# Substitutions in a minibinder against a thioredoxin family protein

A tryptophan, just ahead of the paired cysteines typical of thioredoxins, is the landmark of this site on a thioredoxin family protein from *Hyalangium*. Nearby lie alanines, prolines and an arginine, which a 91-residue helical minibinder faces. All structures and outcomes here are computed predictions, untested by experiment.

Target sequence: MSGKPQEVNGEALARAVASSPVPVLVDLWAPWCAPCRAATPVVEAVGKAQAGRLLVLKLNTDEHPQAASALGVRGIPTFVVYAQGREVARRSGLMPRAEMERWVMEAQGGSAGMRT

Starting binder: MSKEAKEILKEIKKVLKEIEYYEKKDQGFDFFMFPSRYKHKFKQAADDLLKLDDPEAARLLVKELKKDLKSFKKKFKKIVKEYEKEIKKKR

Here is the predicted structure of the unmutated complex.
């Protein structure tokens, strides 16, 4: 099960983000959205490649409109990366697998250039 | 662009022309409950597909768009049938 996208509501999403020991990738989608459906195998592949290092969640914005609004979703698909309970990256639109893999990895390691 | 992606874009153009045709014919009534939604959806889909330069991502999108076009054609057939029925009532 590690790495497979899990369907969640807003409350489950908030709990997972707060408690996850690994980064969280959230796929905000809806059934009517063709690019969202096209992104599913991409998100699945990213989660499989990072099994045990990344938690992957999906939230259906039609079924959970209040949660989508609270997250500031303006268009779908929208992808959000959380680390240590904080949003660290956000990106909208279908992207190829290699691009999503790079984007998620960069979001996880964004502290590499820490300077004051 | 793949042959399949070009065929889907051509099919989308045909669908948009059909929607526009019936919108013009429905003067004085809003017979198509969701005509602007379907127009927007398919215009957006064509734009999304044209912006993709990765063959694998485009192929995945085409697969989903084929499902959407099939579903639309079934709904559209029902809508046209209901429209023709309403015209008969106005003899």
């Amino acid at each position: 099960m590690s790495g497979k996208p899990q369907e969640v509501n807003g409350e489950a999403l908030a709990r997972a983000v707060a408690s996850s020991p690994v980064p969280v990738l959230v796929d905000l989608w809806a059934p009517w959205c063709a690019p969202c459906r096209a992104a599913t195998p991409v998100v699945e592949a990213v989660g499989k490649a990072q099994a045990g290092r990344l938690l992957v969640l999906k939230l259906n914005t039609d079924e959970h409109p209040q949660a989508a609004s609270a997250l500031g979703v303006r268009g779908i698909p929208t992808f959000v990366v959380y680390a240590q309970g904080r949003e660290v990256a956000r990106r909208s639109g279908l992207m190829p697998r290699a691009e999503m893999e790079r984007w998620v990895m960069e979001a996880q390691g964004g502290s590499a250039g820490m300077r004051t | 662009m793949s042959k399949e992606a070009k065929e889907i874009l051509k099919e989308i153009k045909k669908v948009l022309k059909e929607i526009e045709y019936y919108e013009k014919k429905d003067q004085g009534f809003d017979f198509f409950m969701f005509p602007s939604r379907y127009k927007h959806k398919f215009k957006q889909a064509a734009d999304d597909l044209l912006k993709l330069d990765d063959p694998e991502a485009a192929r995945l999108l085409v697969k989903e768009l084929k499902k959407d076009l099939k579903s639309f054609k079934k709904k559209f057939k029902k809508i046209v049938k209901e429209y023709e029925k309403e015209i008969k009532k106005k003899r």

Substitutions always refer to the binder. Each variant is made from, and compared with, the current lead, initially the starting design.

## 1. L60→Y, E64→Q and D68→E

On helix 3, L60 rests against target A38 and P41, while E64 and D68 form salt bridges with target R37. Against the target, the triple variant is predicted to perform far worse than the current lead. No reliable binding arrangement emerges, and the three effects cannot be separated.

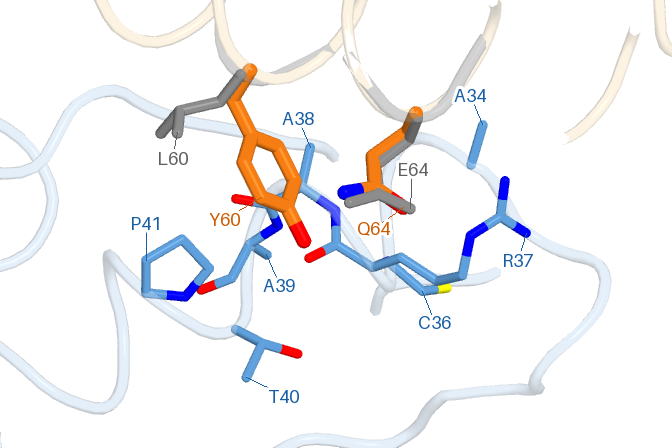
L60→Y and E64→Q overlaid on the earlier pose, with old side chains gray, new ones orange and target residues, including R37, A38 and P41, blue. Dashes in these pictures mark polar contacts in a single prediction; the text follows the consensus of the predictions, so the two can differ.

## 2. D68→E

D68, paired with target R37, now changes alone. As far as binding goes, D68→E is predicted to be severely detrimental. The binder has no dependable placement. Glutamate keeps the charge but adds a methylene, so the salt bridge probably depends on precise reach.

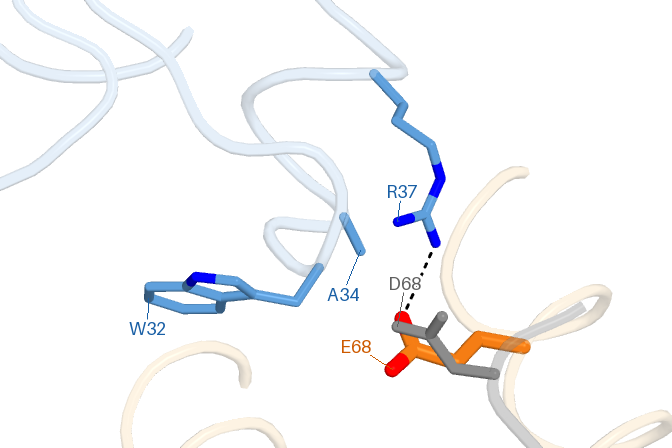
D68→E beside target W32, A34 and R37.

## 3. D54→S

D54, in the loop before helix 3, lies against target P96. With serine here, the binder is expected to bind more strongly, and this variant becomes the current lead. S54 keeps the contact and binder E56 joins it on the proline, although L60 leaves target P41. A small, uncharged residue may let the loop settle better against the nonpolar ring.

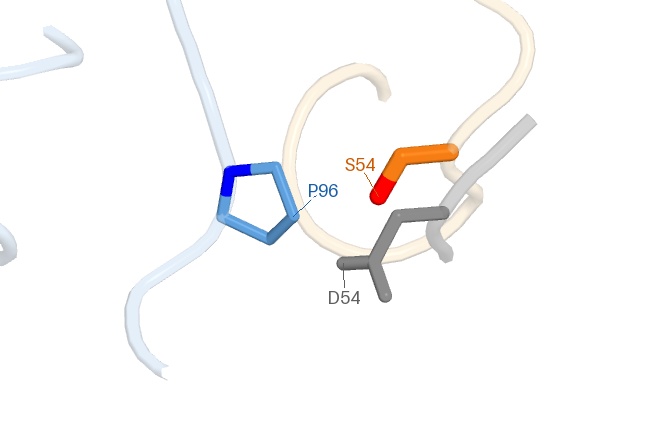
D54→S beside target P96.

## 4. I79→H

I79, far along helix 3, has no lasting contact with the target. After I79→H, the modelled binder likely binds tighter, and the substitution is carried forward. H79 also stays off the target, so contacts do not explain the gain.

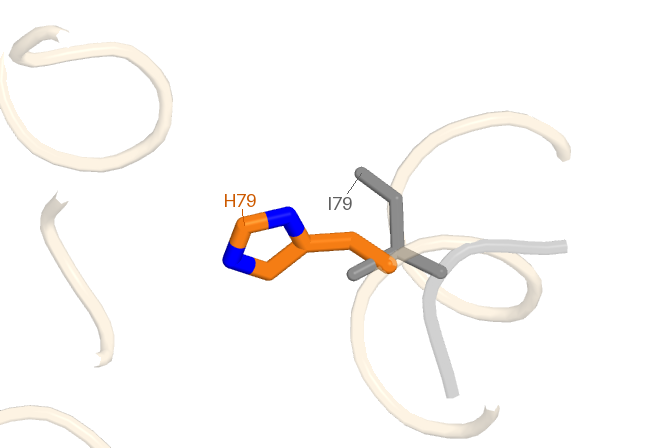
I79→H, with no target residue near enough to draw.

## 5. L60→F

In the current lead, L60 leans on target A38. Given L60→F, the model expects greatly diminished binding. It finds no convincing complex, perhaps because a rigid aromatic ring is too bulky where the two helices meet.

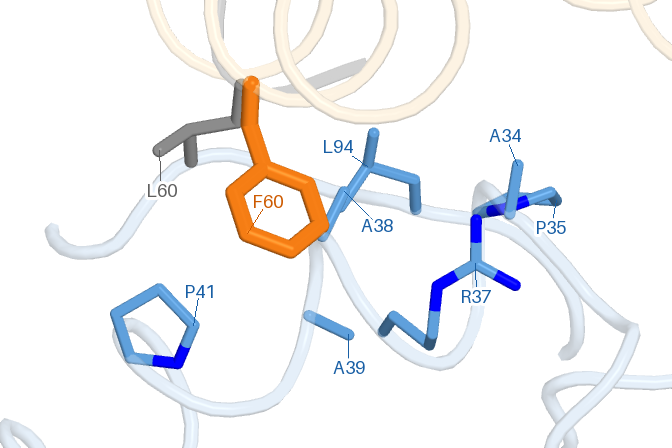
L60→F overlaid on the earlier pose, near target A38, P41 and L94.

## 6. A57→R

A57, early in helix 3, touches target L94 in the current lead. The arginine form is predicted to perform far worse. The binder loses its defined position, suggesting that this close, nonpolar contact cannot accommodate a long, charged side chain.

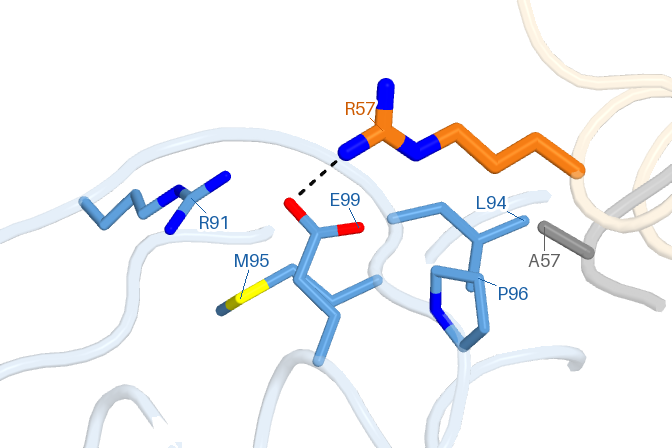
A57→R near target L94, M95 and P96.

## 7. Y38→R

Binder Y38, on helix 2, only grazes target W32. For predicted binding, Y38→R is essentially neutral, and the lead stands. R38 finds no stable partner, so the original contact probably contributes little.

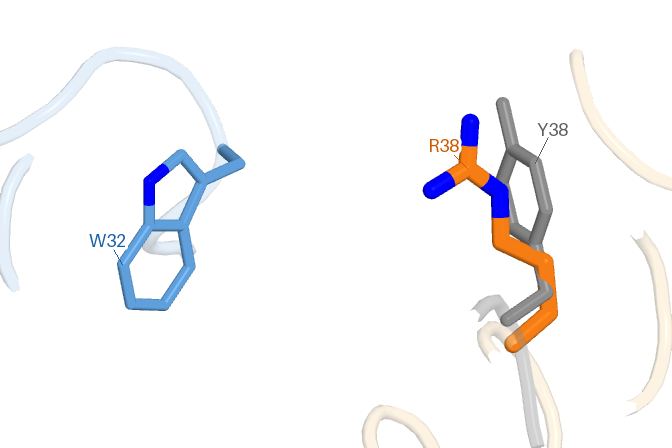
Y38→R beside target W32.

## 8. K41→P

Binder K41, also on helix 2, holds its positive charge near that of target R37. With proline instead, the binder is expected to bind about as strongly, and lysine stays. The proline makes no persistent target contact. Either the repulsion is minor, or its relief may be offset by proline's strain on the helix.

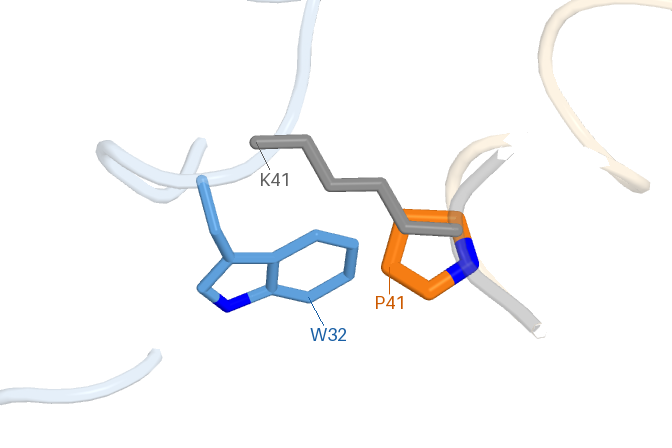
K41→P beside target W32.

## 9. E56→V

E56 sits against target P96 at the start of helix 3. After E56→V, the modelled binder likely binds much more loosely. V56 does not hold the proline, and binder L65 loses target A34. A short, branched side chain may both lack the reach and shift how the helix lies.

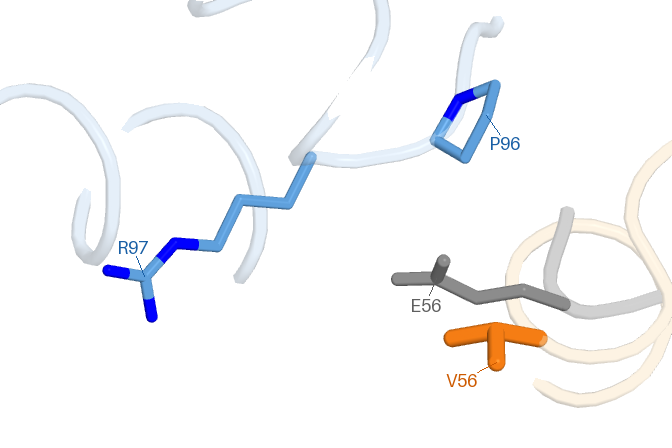
E56→V near target P96 and R97.

## 10. K41→G, E56→P and L60→E

K41 lies near target R37, E56 touches target P96, and L60 meets target A38. Given these substitutions, the model expects sharply diminished binding. No well-defined complex remains. Burying a charge at position 60 is a plausible cause, but glycine and proline could also disturb the helices.

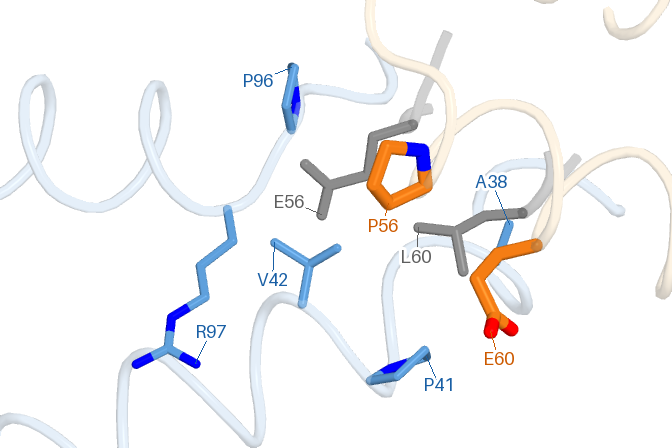
L60→E and E56→P near target A38, P41 and P96.

## 11. K51→G

K51 ends helix 2 without consistently touching the target. The glycine form is predicted to perform on a par with the current lead and is not retained. G51 is equally uninvolved, as befits a position outside the interface.

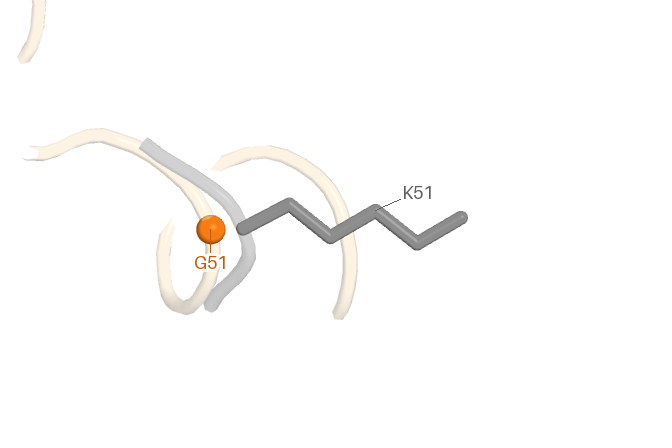
K51→G, with no target residue within drawing range.

## 12. Y38→L

Leucine replaces the tyrosine that brushes target W32. In terms of computed binding, the substitution is neutral, and the lead is unchanged. L38 makes no sustained contact. Together with the arginine result, this suggests that the aromatic ring is dispensable.

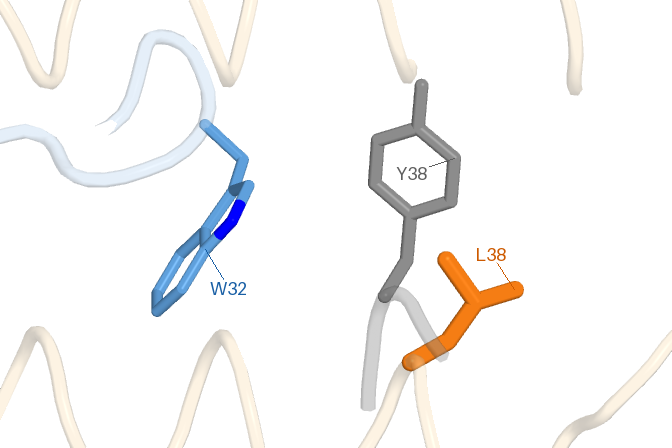
Y38→L beside target W32.

## 13. D68→Y

Tyrosine replaces the aspartate that bridges to target R37. So altered, the binder is predicted to bind far less strongly. It cannot be placed reliably. Tyrosine removes the charge and adds bulk, and since glutamate also fares badly, the position appears to need a short acid.

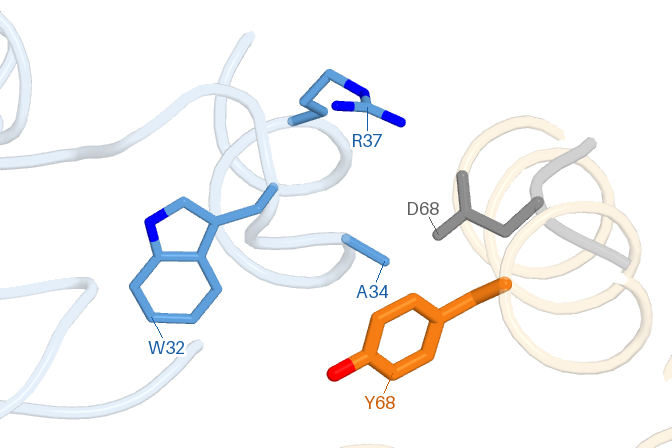
D68→Y beside target W32, A34 and R37.

## 14. F29→P, D48→V and A58→E

F29, in a loop, and A58, on helix 3, have no regular target partners, while D48 on helix 2 just reaches target P35. After these substitutions, the modelled binder likely binds tighter, and all three enter the current lead.

V48 now packs against target P35 and binder K41 against target W32, while P29 and E58 stay off the interface. Exchanging a carboxylate for a nonpolar group beside a proline ring could explain the gain, but no variant isolates it.

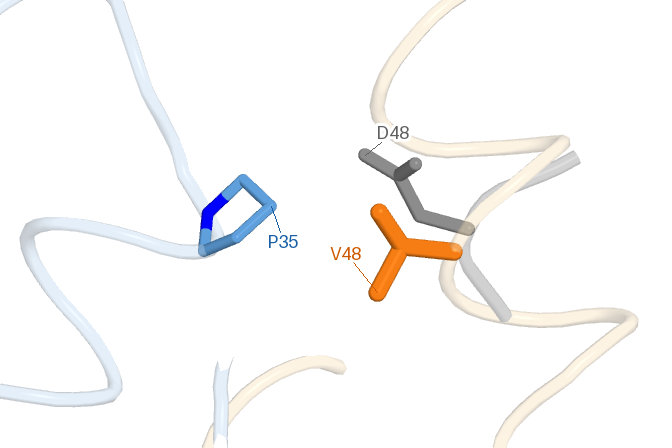
D48→V beside target P35.

## 15. Q44→H

Q44, on helix 2, contacts target W32 and P35 and hydrogen-bonds to the backbone of target I76. Given Q44→H, the model expects essentially unaltered binding, so glutamine stays. H44 reproduces these interactions and seems an adequate stand-in, although binder E64 loses its backbone hydrogen bond with target R37.

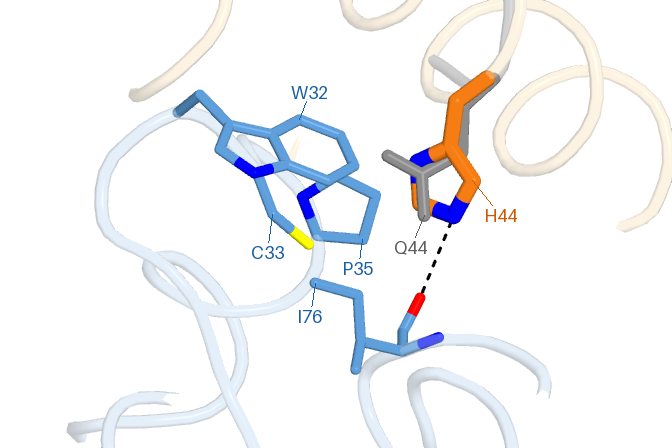
Q44→H among target W32, C33, P35 and I76.

## 16. Q44→M

Methionine replaces the same glutamine, which lies between target W32, P35 and I76. Against the target, this form is predicted to match the current lead, which is kept. M44 loses the hydrogen bond but touches target C33 as well as W32 and P35. The added packing may compensate, or the bond may matter little.

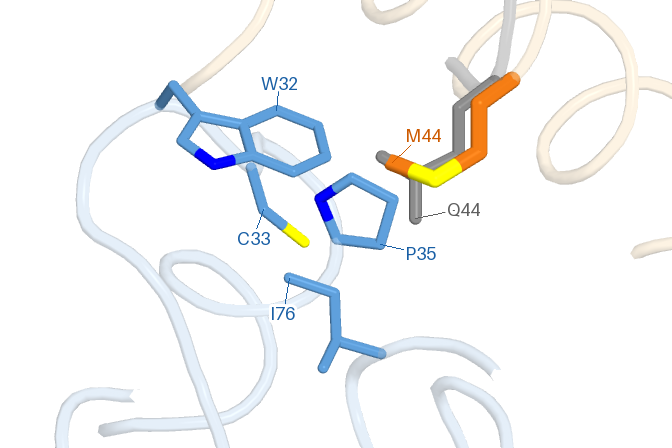
Q44→M among target W32, C33, P35 and I76.

## 17. E56→Y, E64→S and D68→G

E56 rests on target P96, while E64 and D68 pair with target R37. For predicted binding, the combination is highly detrimental. The binder finds no settled orientation. Losing both acids around the arginine is a likely reason, though the tyrosine may contribute.

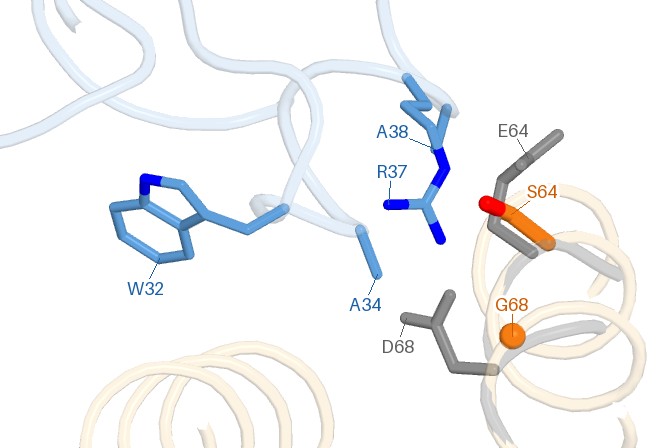
E64→S and D68→G overlaid on the earlier pose, near target W32, A34, R37 and A38.

## 18. L61→I

L61, on helix 3, covers target A34 and P35. If it becomes isoleucine, the binder is expected to bind less strongly. I61 keeps the same partners, so contacts alone do not explain the loss. Branching nearer the backbone may make the fit less snug.

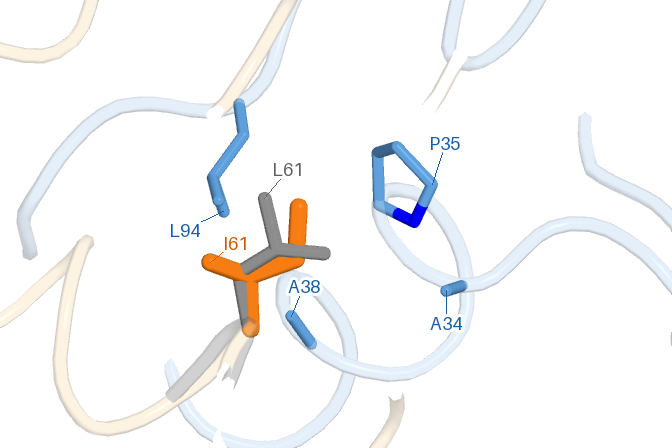
L61→I near target A34, P35, A38 and L94.

## 19. L60→K, E64→R and D68→S

In the current lead, L60 touches target A38 and P41, and E64 and D68 engage target R37. After these substitutions, the modelled binder likely binds far more loosely. No credible docking results. Positive charges probably repel the arginine once its acidic partners are gone, although the individual effects are unresolved.

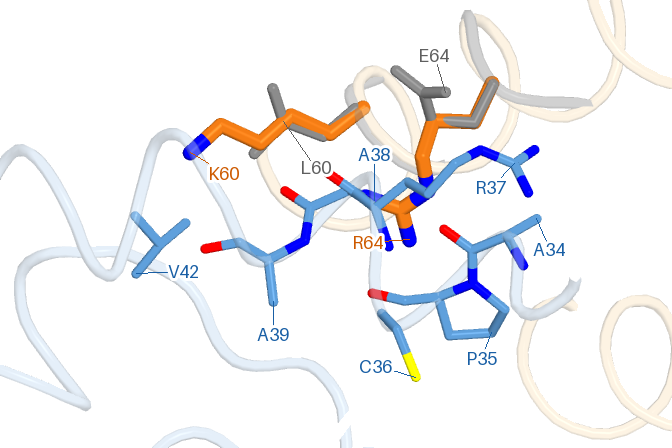
E64→R and L60→K overlaid on the earlier pose, near target A34, R37 and A38.

## The final design and what the target favors

The best design is variant 14, which carries F29→P, D48→V, D54→S, A58→E and I79→H. It is predicted to bind far better than the starting design, with a confidently modelled interface.

Final binder: MSKEAKEILKEIKKVLKEIEYYEKKDQGPDFFMFPSRYKHKFKQAADVLLKLDSPEAERLLVKELKKDLKSFKKKFKKHVKEYEKEIKKKR

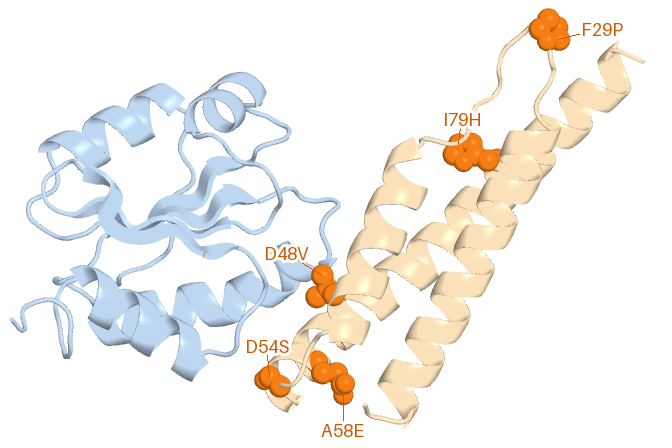
The final complex, with the target pale blue, the binder pale orange and side chains that differ from the start as orange spheres.

The predictions favor a helix 3 that presents acids to target R37 and closely fitted nonpolar residues to the surface around it. Binder E64 and D68 supply the salt bridges. Position 68 specifically prefers aspartate, whereas E64 is never varied alone. Binder L60, L61 and L65 cover target A34, P35, A38 and P41, and binder L52 and the small A57 meet target L94. Beside target P96, the favored residues are serine at 54 and glutamate at 56.

Helix 2 appears more tolerant. Binder H40, K41 and Q44 lie against target W32, and V48 against target P35, with position 44 also accepting histidine or methionine. Histidine at 79 is favored for reasons the interface does not reveal.

The predictions argue against lengthening or removing the acid at 68, placing an aromatic ring (and possibly a charge) at 60, putting a large charged residue at 57, and introducing β-branched side chains at 56 or 61.